# Nanobody recognition of a DUF3805 domain protein

Target, a DUF3805 domain-containing protein from a Clostridiaceae bacterium: MVTFFSPDDEGFRSNVNILVDGGIGEHFTLDEYADLAIEELSSFIENFEQIDFDEFETDNWKGYYIIYTGTYSEYELAWAQVFFMENDNVYIITFASTIDKYEVYISDAEFIAENLVLE

Starting binder, a nanobody numbered sequentially along its chain: QVQLVEYGGGSVQAGGYLRLSCVASGSIFFIRATGWYRQAPGKERELVASITSDGSTNYADSVKGRFTISRDNAKNTVYLQMNSLKPEDTAVYYCAAESKLLPGILYWGQGTQVTVSS

This is the structural model for those sequences.
């Protein structure tokens, strides 16, 4: 798991996280994994609102993205996540920010996701 | 939705020991890491120990060598063995889990009181 933080040093820091969930393809398709993930997110996040969900493709991978908002602690947050599968492993790239900082950092998160190269 | 329940809190004398258990139920599929946090009156909540799904552990400096975190996957239970307890270990101890889907966001248990008397 790898996490990149915004330069902000106060309140909720915008961040990009990259995580690998290994061996998933032995038991689930990416579609099944995404369905489970959305169900978990919708049941856990207070004031959950799904903004968008669709297939997403870069030069390096193809999968799904989801954009959603909700409340955590005292913060109103926005998330943009992508899921893709390679060699039975699911890769999860998660951008999180307060809603007001989403537009400031989302392009950096998109750059990271689009340029992820798997070996 | 994941639910976390702590067991094993209580009162002991300094130099004593306790073993805390955190039992996870519900939607545990996405749990990446489970940890123990503590909060003494008037203080900030602090990480005590954590264990990832692959078994990697981390400890606060104040508890290294005295506390051990471990996992029993068959029981969906994470343990904190607390040896050589000191009065400064007195706090409410919370189990918390981090999801693969929500990095940096924690699901919290209700907490269990640990009191160490001199």
């Amino acid at each position: 798991m790898v996490t990149f933080f915004s330069p902000d040093d106060e309140g909720f820091r915008s961040n990009v996280n990259i995580l690998v969930d290994g061996g998933i393809g032995e038991h689930f398709t990416l579609d099944e994994y995404a369905d489970l993930a959305i169900e978990e997110l919708s049941s856990f996040i207070e004031n959950f609102e799904q903004i968008d969900f669709d297939e997403f493709e870069t030069d390096n991978w193809k999968g799904y993205y989801i954009i959603y908002t909700g409340t955590y602690s005292e913060y109103e947050l926005a998330w943009a996540q992508v899921f893709f599968m390679e060699n039975d492993n699911v890769y999860i790239i998660t951008f999180a920010s307060t809603i007001d900082k989403y537009e400031v950092y989302i392009s950096d998160a998109e750059f990271i996701a689009e340029n992820l190269v798997l070996e | 939705q994941v639910q976390l329940v702590e067991y094993g809190g209580g009162s002991v004398q300094a130099g004593g020991y306790l073993r805390l258990s955190c039992v996870a139920s519900g939607s545990i599929f996405f749990i990446r890491a489970t940890g123990w946090y503590r909060q003494a009156p008037g203080k900030e909540r602090e990480l005590v120990a954590s264990i990832t799904s692959d078994g990697s552990t981390n400890y606060a400096d104040s508890v290294k060598g005295r506390f051990t975190i471990s996992r029993d996957n068959a029981k969906n239970t994470v343990y904190l063995q607390m040896n050589s307890l000191k009065p400064e270990d007195t706090a409410v101890y919370y189990c918390a889990a981090e999801s693969k889907l929500l990095p940096g966001i924690l699901y919290w248990g209700q907490g269990t009181q640990v009191t160490v008397s001199s």

The site combined a helical face of the target, running from Tyr33 to Phe44, with neighbouring strands bearing Leu19, Trp79 and Phe83. It was largely hydrophobic but included the acidic Asp21 and Glu40. The binder approached it mainly through its CDR1 and CDR3 loops. No binding was measured; every structure and effect described here was predicted.

## 1. Ile105Met

The binder's Ile105, in CDR3, lay against the target's Phe44 and Tyr72. With Ile105Met, predicted affinity stayed about level, and the starting sequence remained the working design.

Methionine kept Phe44 but lost Tyr72, and a few contacts elsewhere lapsed. A flexible hydrophobic chain apparently sufficed here.

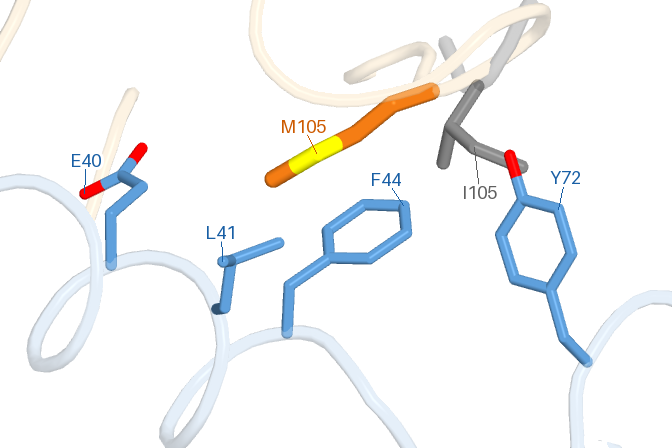
Ile105Met near target Phe44 and Tyr72, with the old binder laid onto the new pose (old side chain gray, new orange, target blue). Throughout, dashed lines are the polar contacts of just the one model drawn; only those that persist from model to model count as bonds in the text.

## 2. Ser27His

In CDR1, Ser27 formed a hydrogen bond with the target's Glu40. With Ser27His in place, modelled binding was about the same as for the working design, so serine stayed.

Histidine preserved the bond and also leaned on target Glu39 and Glu40. Added contact with these polar side chains seemed to be worth little.

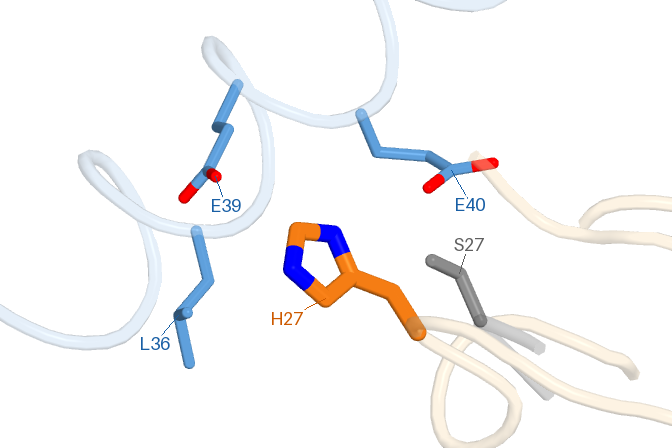
Ser27His beside target Leu36, Glu39 and Glu40.

## 3. Leu101Phe

Leu101 of CDR3 nestled among target Ala37, Glu40, Leu41 and Phe83, its backbone hydrogen-bonded to Gln81. All told, the Leu101Phe variant was predicted to bind more weakly and was dropped.

The ring kept the backbone bond and reached target Tyr33 and Ile92, but left Glu40. The binder's Ser27 and Tyr107 also lost their hydrogen bonds to Glu40, suggesting that the bulkier residue fitted only by disturbing the surrounding interface.

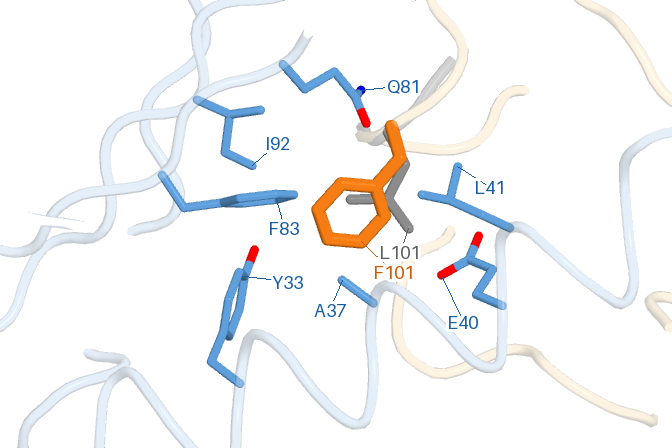
Leu101Phe among target Tyr33, Ala37, Glu40, Leu41, Gln81, Phe83 and Ile92.

## 4. Leu106Ile

Leu106, in CDR3, made a backbone hydrogen bond to the target's Tyr72. In this model, Leu106Ile appeared to leave the binder worse at binding, and leucine was retained.

Isoleucine only grazed Tyr72, and the binder's Leu101 lost target Phe83. Branching close to the backbone may have shifted the loop, though these small contact changes offered no firm explanation.

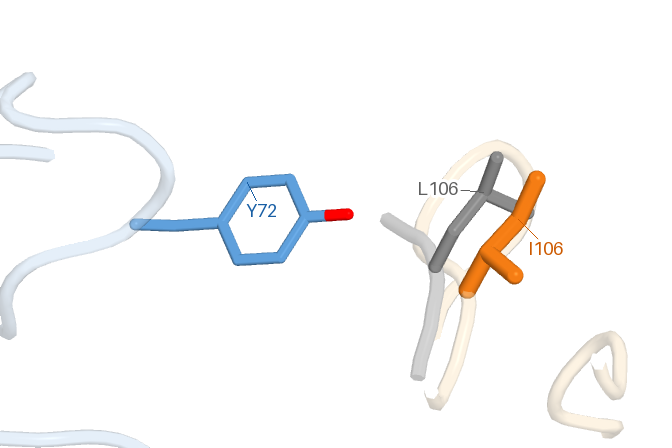
Leu106Ile next to target Tyr72.

## 5. Lys100Tyr

Lys100 of CDR3 touched the target's Leu19 and Asp21, forming a salt bridge with the latter. With Lys100Tyr in place, the binder was predicted to outperform the working design, which it replaced.

Tyrosine covered target Leu19, Val20, Asp21 and Ile92, while the binder's Pro103 gained Leu19. Burying this mostly nonpolar strand surface probably outweighed the salt bridge, since charge pairs near solvent often contribute little.

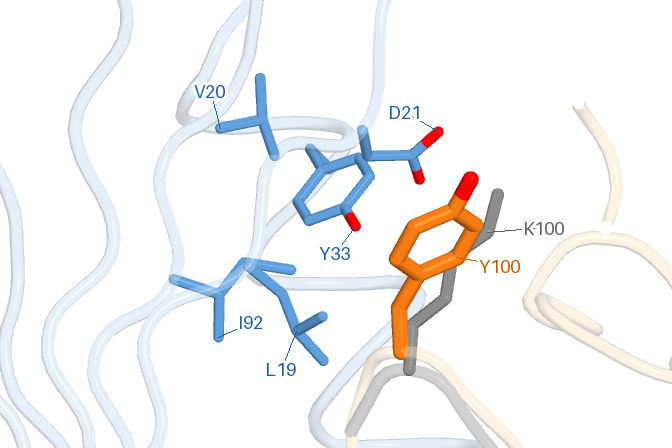
Lys100Tyr with target Leu19, Val20, Asp21, Tyr33 and Ile92.

## 6. Phe29Ser

Phe29, in CDR1, rested on target Ile24, Phe28 and Tyr33. Phe29Ser lowered the expected affinity and was set aside.

Serine made no lasting contact with the target. It was presumably too short and polar to cover this hydrophobic patch.

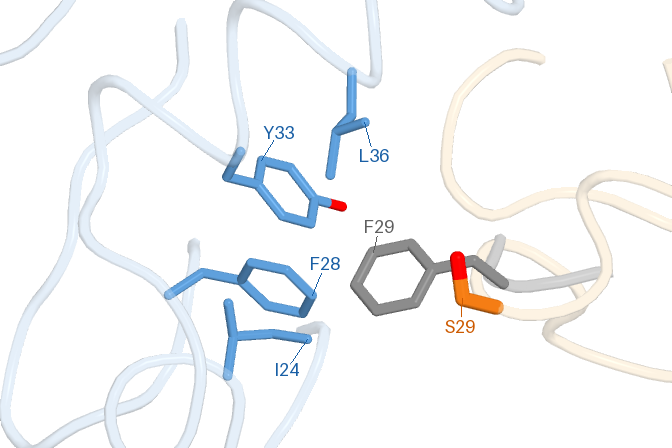
Phe29Ser facing target Ile24, Phe28, Tyr33 and Leu36.

## 7. Pro103Tyr

Pro103 of CDR3 sat on the target's strands at Asn17, Leu19 and Thr94. With Pro103Tyr in place, computed binding was weaker than for the working design, so proline stayed.

Tyrosine touched Asn17 and the target's Val2 but gave up Leu19 and Thr94, and the binder's Tyr100 also lost Leu19. Proline's compact ring likely fitted better and helped hold the loop's shape.

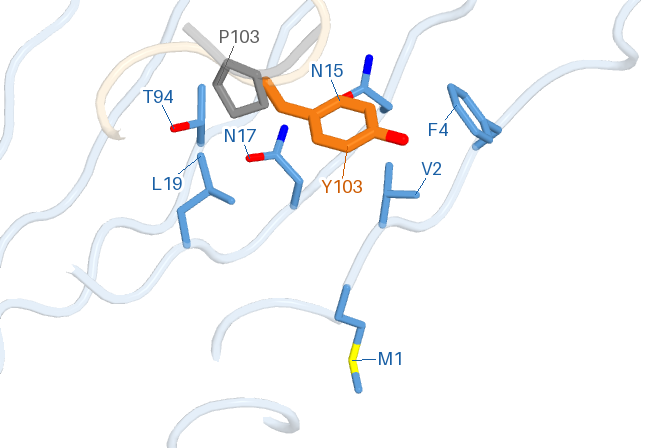
Pro103Tyr near target Val2, Asn17, Leu19 and Thr94.

## 8. Tyr107Asn

At the end of CDR3, Tyr107 hydrogen-bonded to target Glu40 and lay against Phe44. All told, the Tyr107Asn variant bound no differently in the prediction and was not adopted.

Asparagine still touched Phe44 but made no bond to Glu40. Neither that bond nor the aromatic ring seemed essential.

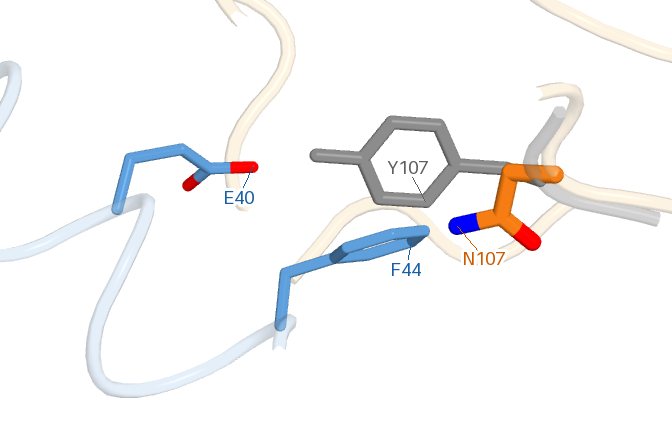
Tyr107Asn beside target Glu40 and Phe44.

## 9. Phe30Tyr

Phe30 of CDR1 lay along the target helix at Tyr33, Leu36, Ala37 and Glu40. In this model, Phe30Tyr left the binder less able to bind, and the edit was discarded.

Tyrosine kept all those neighbours and added hydrogen bonds to the backbone of Tyr33 and Ala37, so the contacts alone did not explain the decline. Possibly these bonds, made to a helix already bonded internally, failed to repay the cost of stripping water from the hydroxyl.

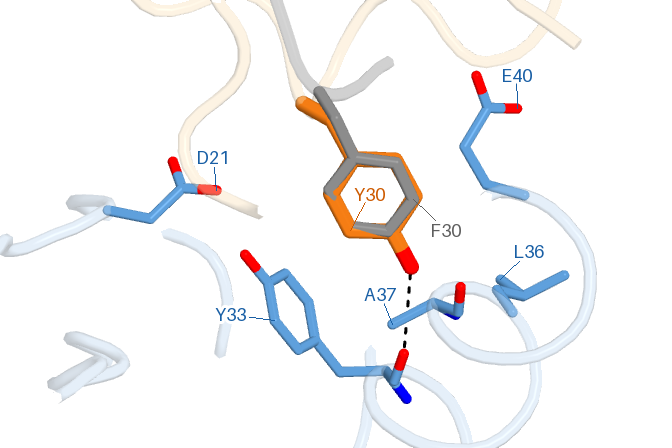
Phe30Tyr with target Asp21, Tyr33, Leu36, Ala37 and Glu40.

## 10. Tyr100His

The binder's Tyr100 spanned target Leu19, Val20, Asp21 and Ile92. With Tyr100His in place, the binder was predicted to underperform the working design by a wide margin, and tyrosine was kept.

Histidine reached only Asp21 and Ile92. Its smaller, more polar ring left Leu19 and Val20, suggesting that broad hydrophobic coverage mattered more than aromatic character alone.

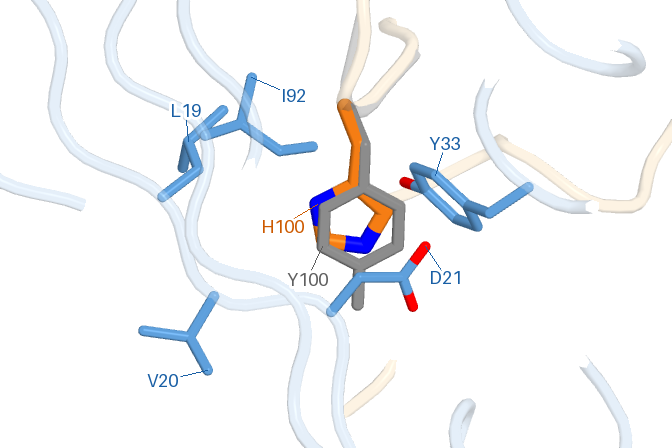
Tyr100His with target Leu19, Val20, Asp21, Tyr33 and Ile92.

## 11. Leu102Asn

Leu102 of CDR3 occupied a pocket formed by target Leu41, Phe44, Ile45 and Trp79. With Leu102Asn, predicted affinity fell sharply, and the working design stood.

Asparagine exchanged all that packing for a hydrogen bond to target Tyr68. Although close to leucine in size, its amide was probably too polar for these surroundings.

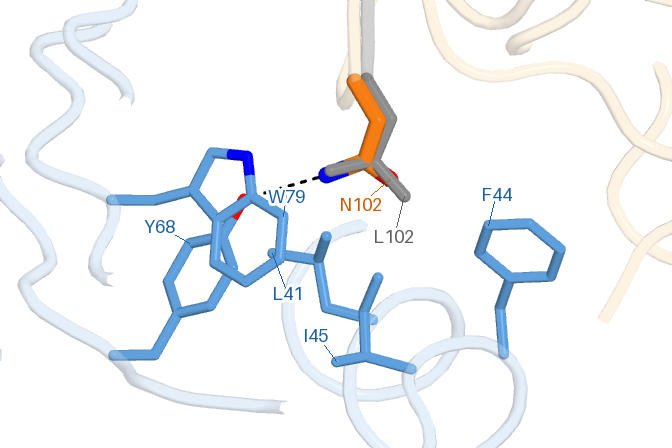
Leu102Asn among target Leu41, Phe44, Ile45, Tyr68 and Trp79.

## 12. Ser99Leu

Ser99, in CDR3, had no persistent contact with the target. With Ser99Leu in place, modelled binding was stronger, and this variant became the working design, carrying Tyr100 with it.

Leucine pressed against target Glu40. The binder's framework Val2 also met Glu40 and made a backbone hydrogen bond to it, while the bond from Ser27 disappeared, and Phe29 gained target Leu36. Leucine may have filled a gap beside the glutamate's nonpolar stem, seating the binder more closely on the helix.

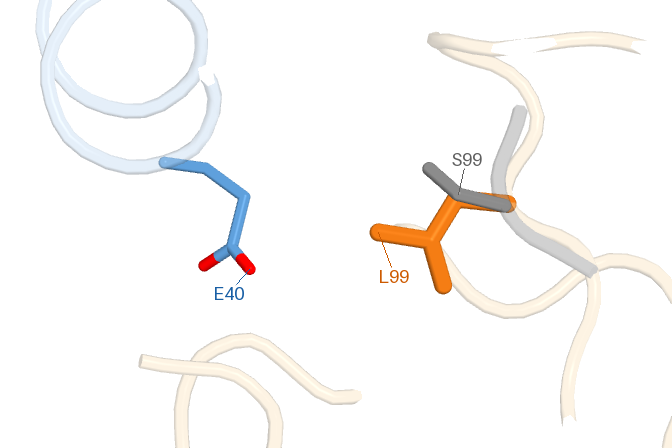
Ser99Leu next to target Glu40.

## 13. Leu101His

The binder's Leu101 still lay among target Ala37, Glu40, Leu41 and Phe83, with its backbone bond to Gln81. All told, the Leu101His variant was predicted to bind far more weakly and was dropped.

No reliable binding arrangement emerged, so its contacts could not be read. Taken with the phenylalanine result, this suggested that the position suited an aliphatic chain better than a ring, especially a polar one.

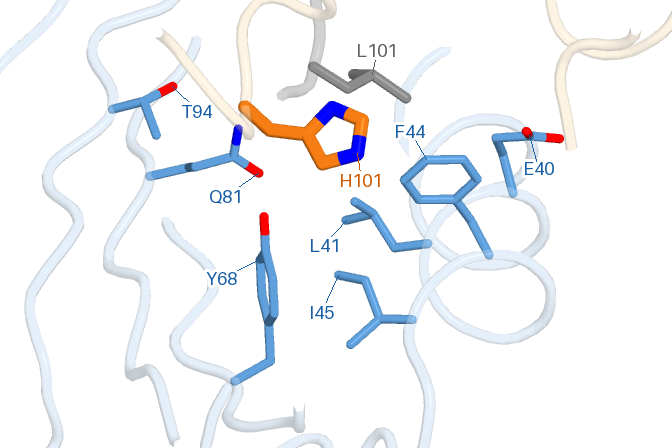
Leu101His with target Glu40, Leu41, Phe44, Ile45, Tyr68, Gln81 and Thr94.

## 14. Leu102Tyr

In the working design, Leu102 filled the target's pocket of Leu41, Phe44, Ile45 and Trp79. In this model, Leu102Tyr appeared to make the binder much worse at binding, so leucine remained.

Tyrosine lost Trp79 but kept the other pocket residues and hydrogen-bonded to the backbone of target Glu40 and Leu41. Contacts shifted as far away as the binder's N-terminus and CDR1, as though the large ring could not settle without displacing the binder.

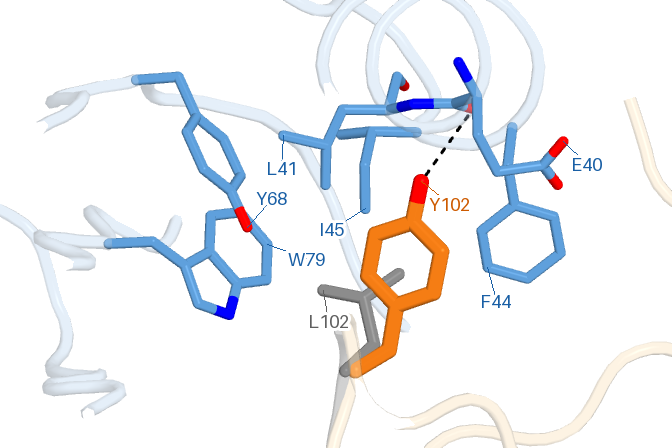
Leu102Tyr among target Glu40, Leu41, Phe44, Ile45, Tyr68 and Trp79.

## 15. Leu102Arg

This edit placed arginine where the binder's Leu102 touched target Leu41, Phe44, Ile45 and Trp79. With Leu102Arg in place, the binder fell far short of the working design in predicted binding and was set aside.

The complex could not be modelled with confidence. A long, charged side chain would be costly to bury in this nonpolar pocket, which was the likely cause.

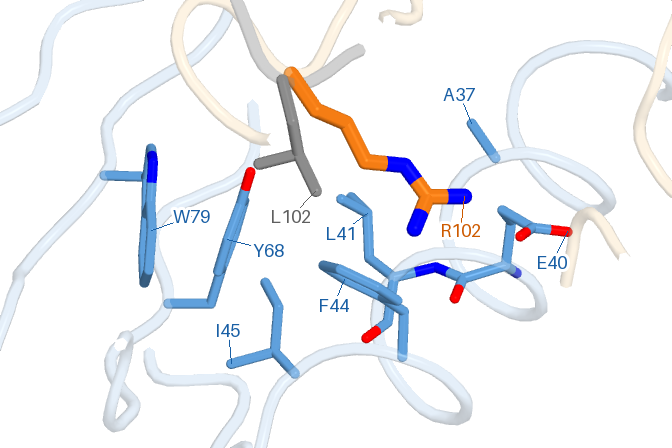
Leu102Arg laid onto the earlier design's pose, near target Leu41, Phe44, Ile45 and Trp79.

## 16. Leu102Met

Here methionine replaced the binder's Leu102 against target Leu41, Phe44, Ile45 and Trp79. Leu102Met reduced the expected affinity and was not carried forward.

Methionine held Leu41, Ile45 and Trp79 but missed Phe44. The setback was milder than with asparagine, tyrosine or arginine, implying that hydrophobicity met part of the pocket's demands and leucine's branched shape the rest.

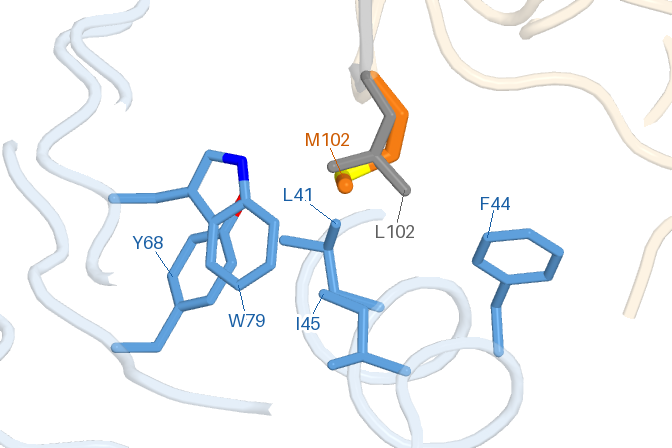
Leu102Met among target Leu41, Phe44, Ile45, Tyr68 and Trp79.

## 17. Phe29Ile

The binder's Phe29 now touched target Ile24, Phe28, Tyr33 and Leu36. With Phe29Ile in place, computed binding roughly equalled that of the working design, which was left unchanged.

Isoleucine retained only Phe28 and Tyr33, while the binder's Gln1 gained a backbone hydrogen bond to target Glu40. Set beside the serine result, this suggested that the patch needed hydrophobic bulk but not necessarily a ring.

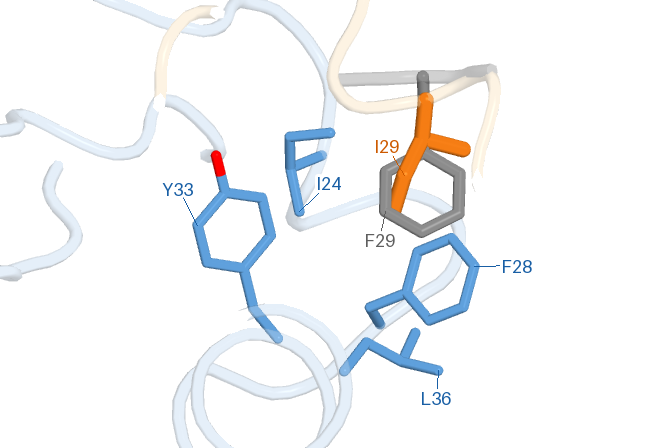
Phe29Ile facing target Ile24, Phe28, Tyr33 and Leu36.

## 18. Phe30Arg

Phe30 of CDR1 still covered target Tyr33, Leu36, Ala37 and Glu40. All told, the Phe30Arg variant bound much more weakly in the prediction and was discarded.

Arginine left the helix to form a salt bridge with target Asp21, and the binder's Phe29 moved toward Ala37 and Glu40. As at position 100, pairing with Asp21 seemed a poor substitute for hydrophobic packing.

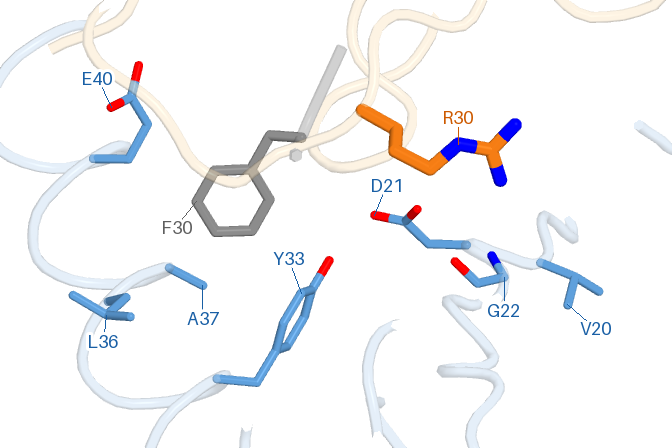
Phe30Arg with target Asp21, Tyr33, Leu36, Ala37 and Glu40.

## The final design and what the target favors

The best design overall, Ser99Leu/Lys100Tyr, had this sequence: QVQLVEYGGGSVQAGGYLRLSCVASGSIFFIRATGWYRQAPGKERELVASITSDGSTNYADSVKGRFTISRDNAKNTVYLQMNSLKPEDTAVYYCAAELYLLPGILYWGQGTQVTVSS

It was predicted to bind far better than the starting nanobody, and its interface was modelled with confidence.

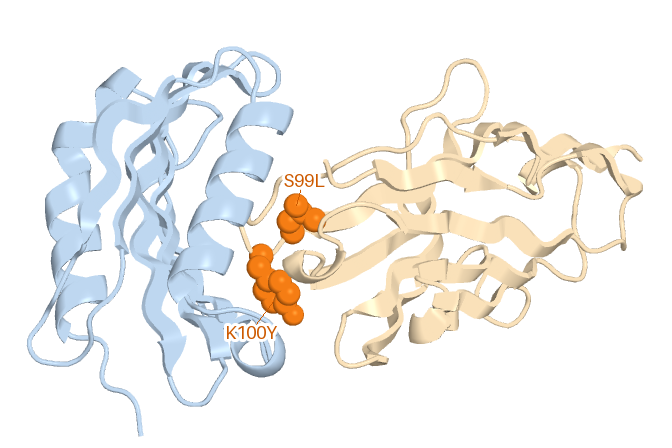
The whole final complex, with the target pale blue, the binder pale orange and the changed side chains as orange spheres.

The predictions favored a hydrophobic CDR3 stretch at binder positions 99 to 103. Leu99 suited the flank of target Glu40, and the broad ring of Tyr100 suited the strand surface around Leu19. Leucine was preferred both at 101, between target Ala37, Leu41 and Phe83, and at 102, in the pocket beside Phe44 and Trp79. Compact Pro103 completed the stretch, and leucine was favored over isoleucine at 106.

In CDR1, the predictions favored phenylalanine at 30 against the helix and a sizeable hydrophobic residue, phenylalanine or isoleucine, at 29. Binder positions 27, 105 and 107 each tolerated the one alternative tried.

They weighed against polar or charged side chains at 29, 30, 101 and 102, histidine at 100, and aromatic rings at 101 to 103. New hydrogen bonds and salt bridges did not compensate where close nonpolar packing was lost.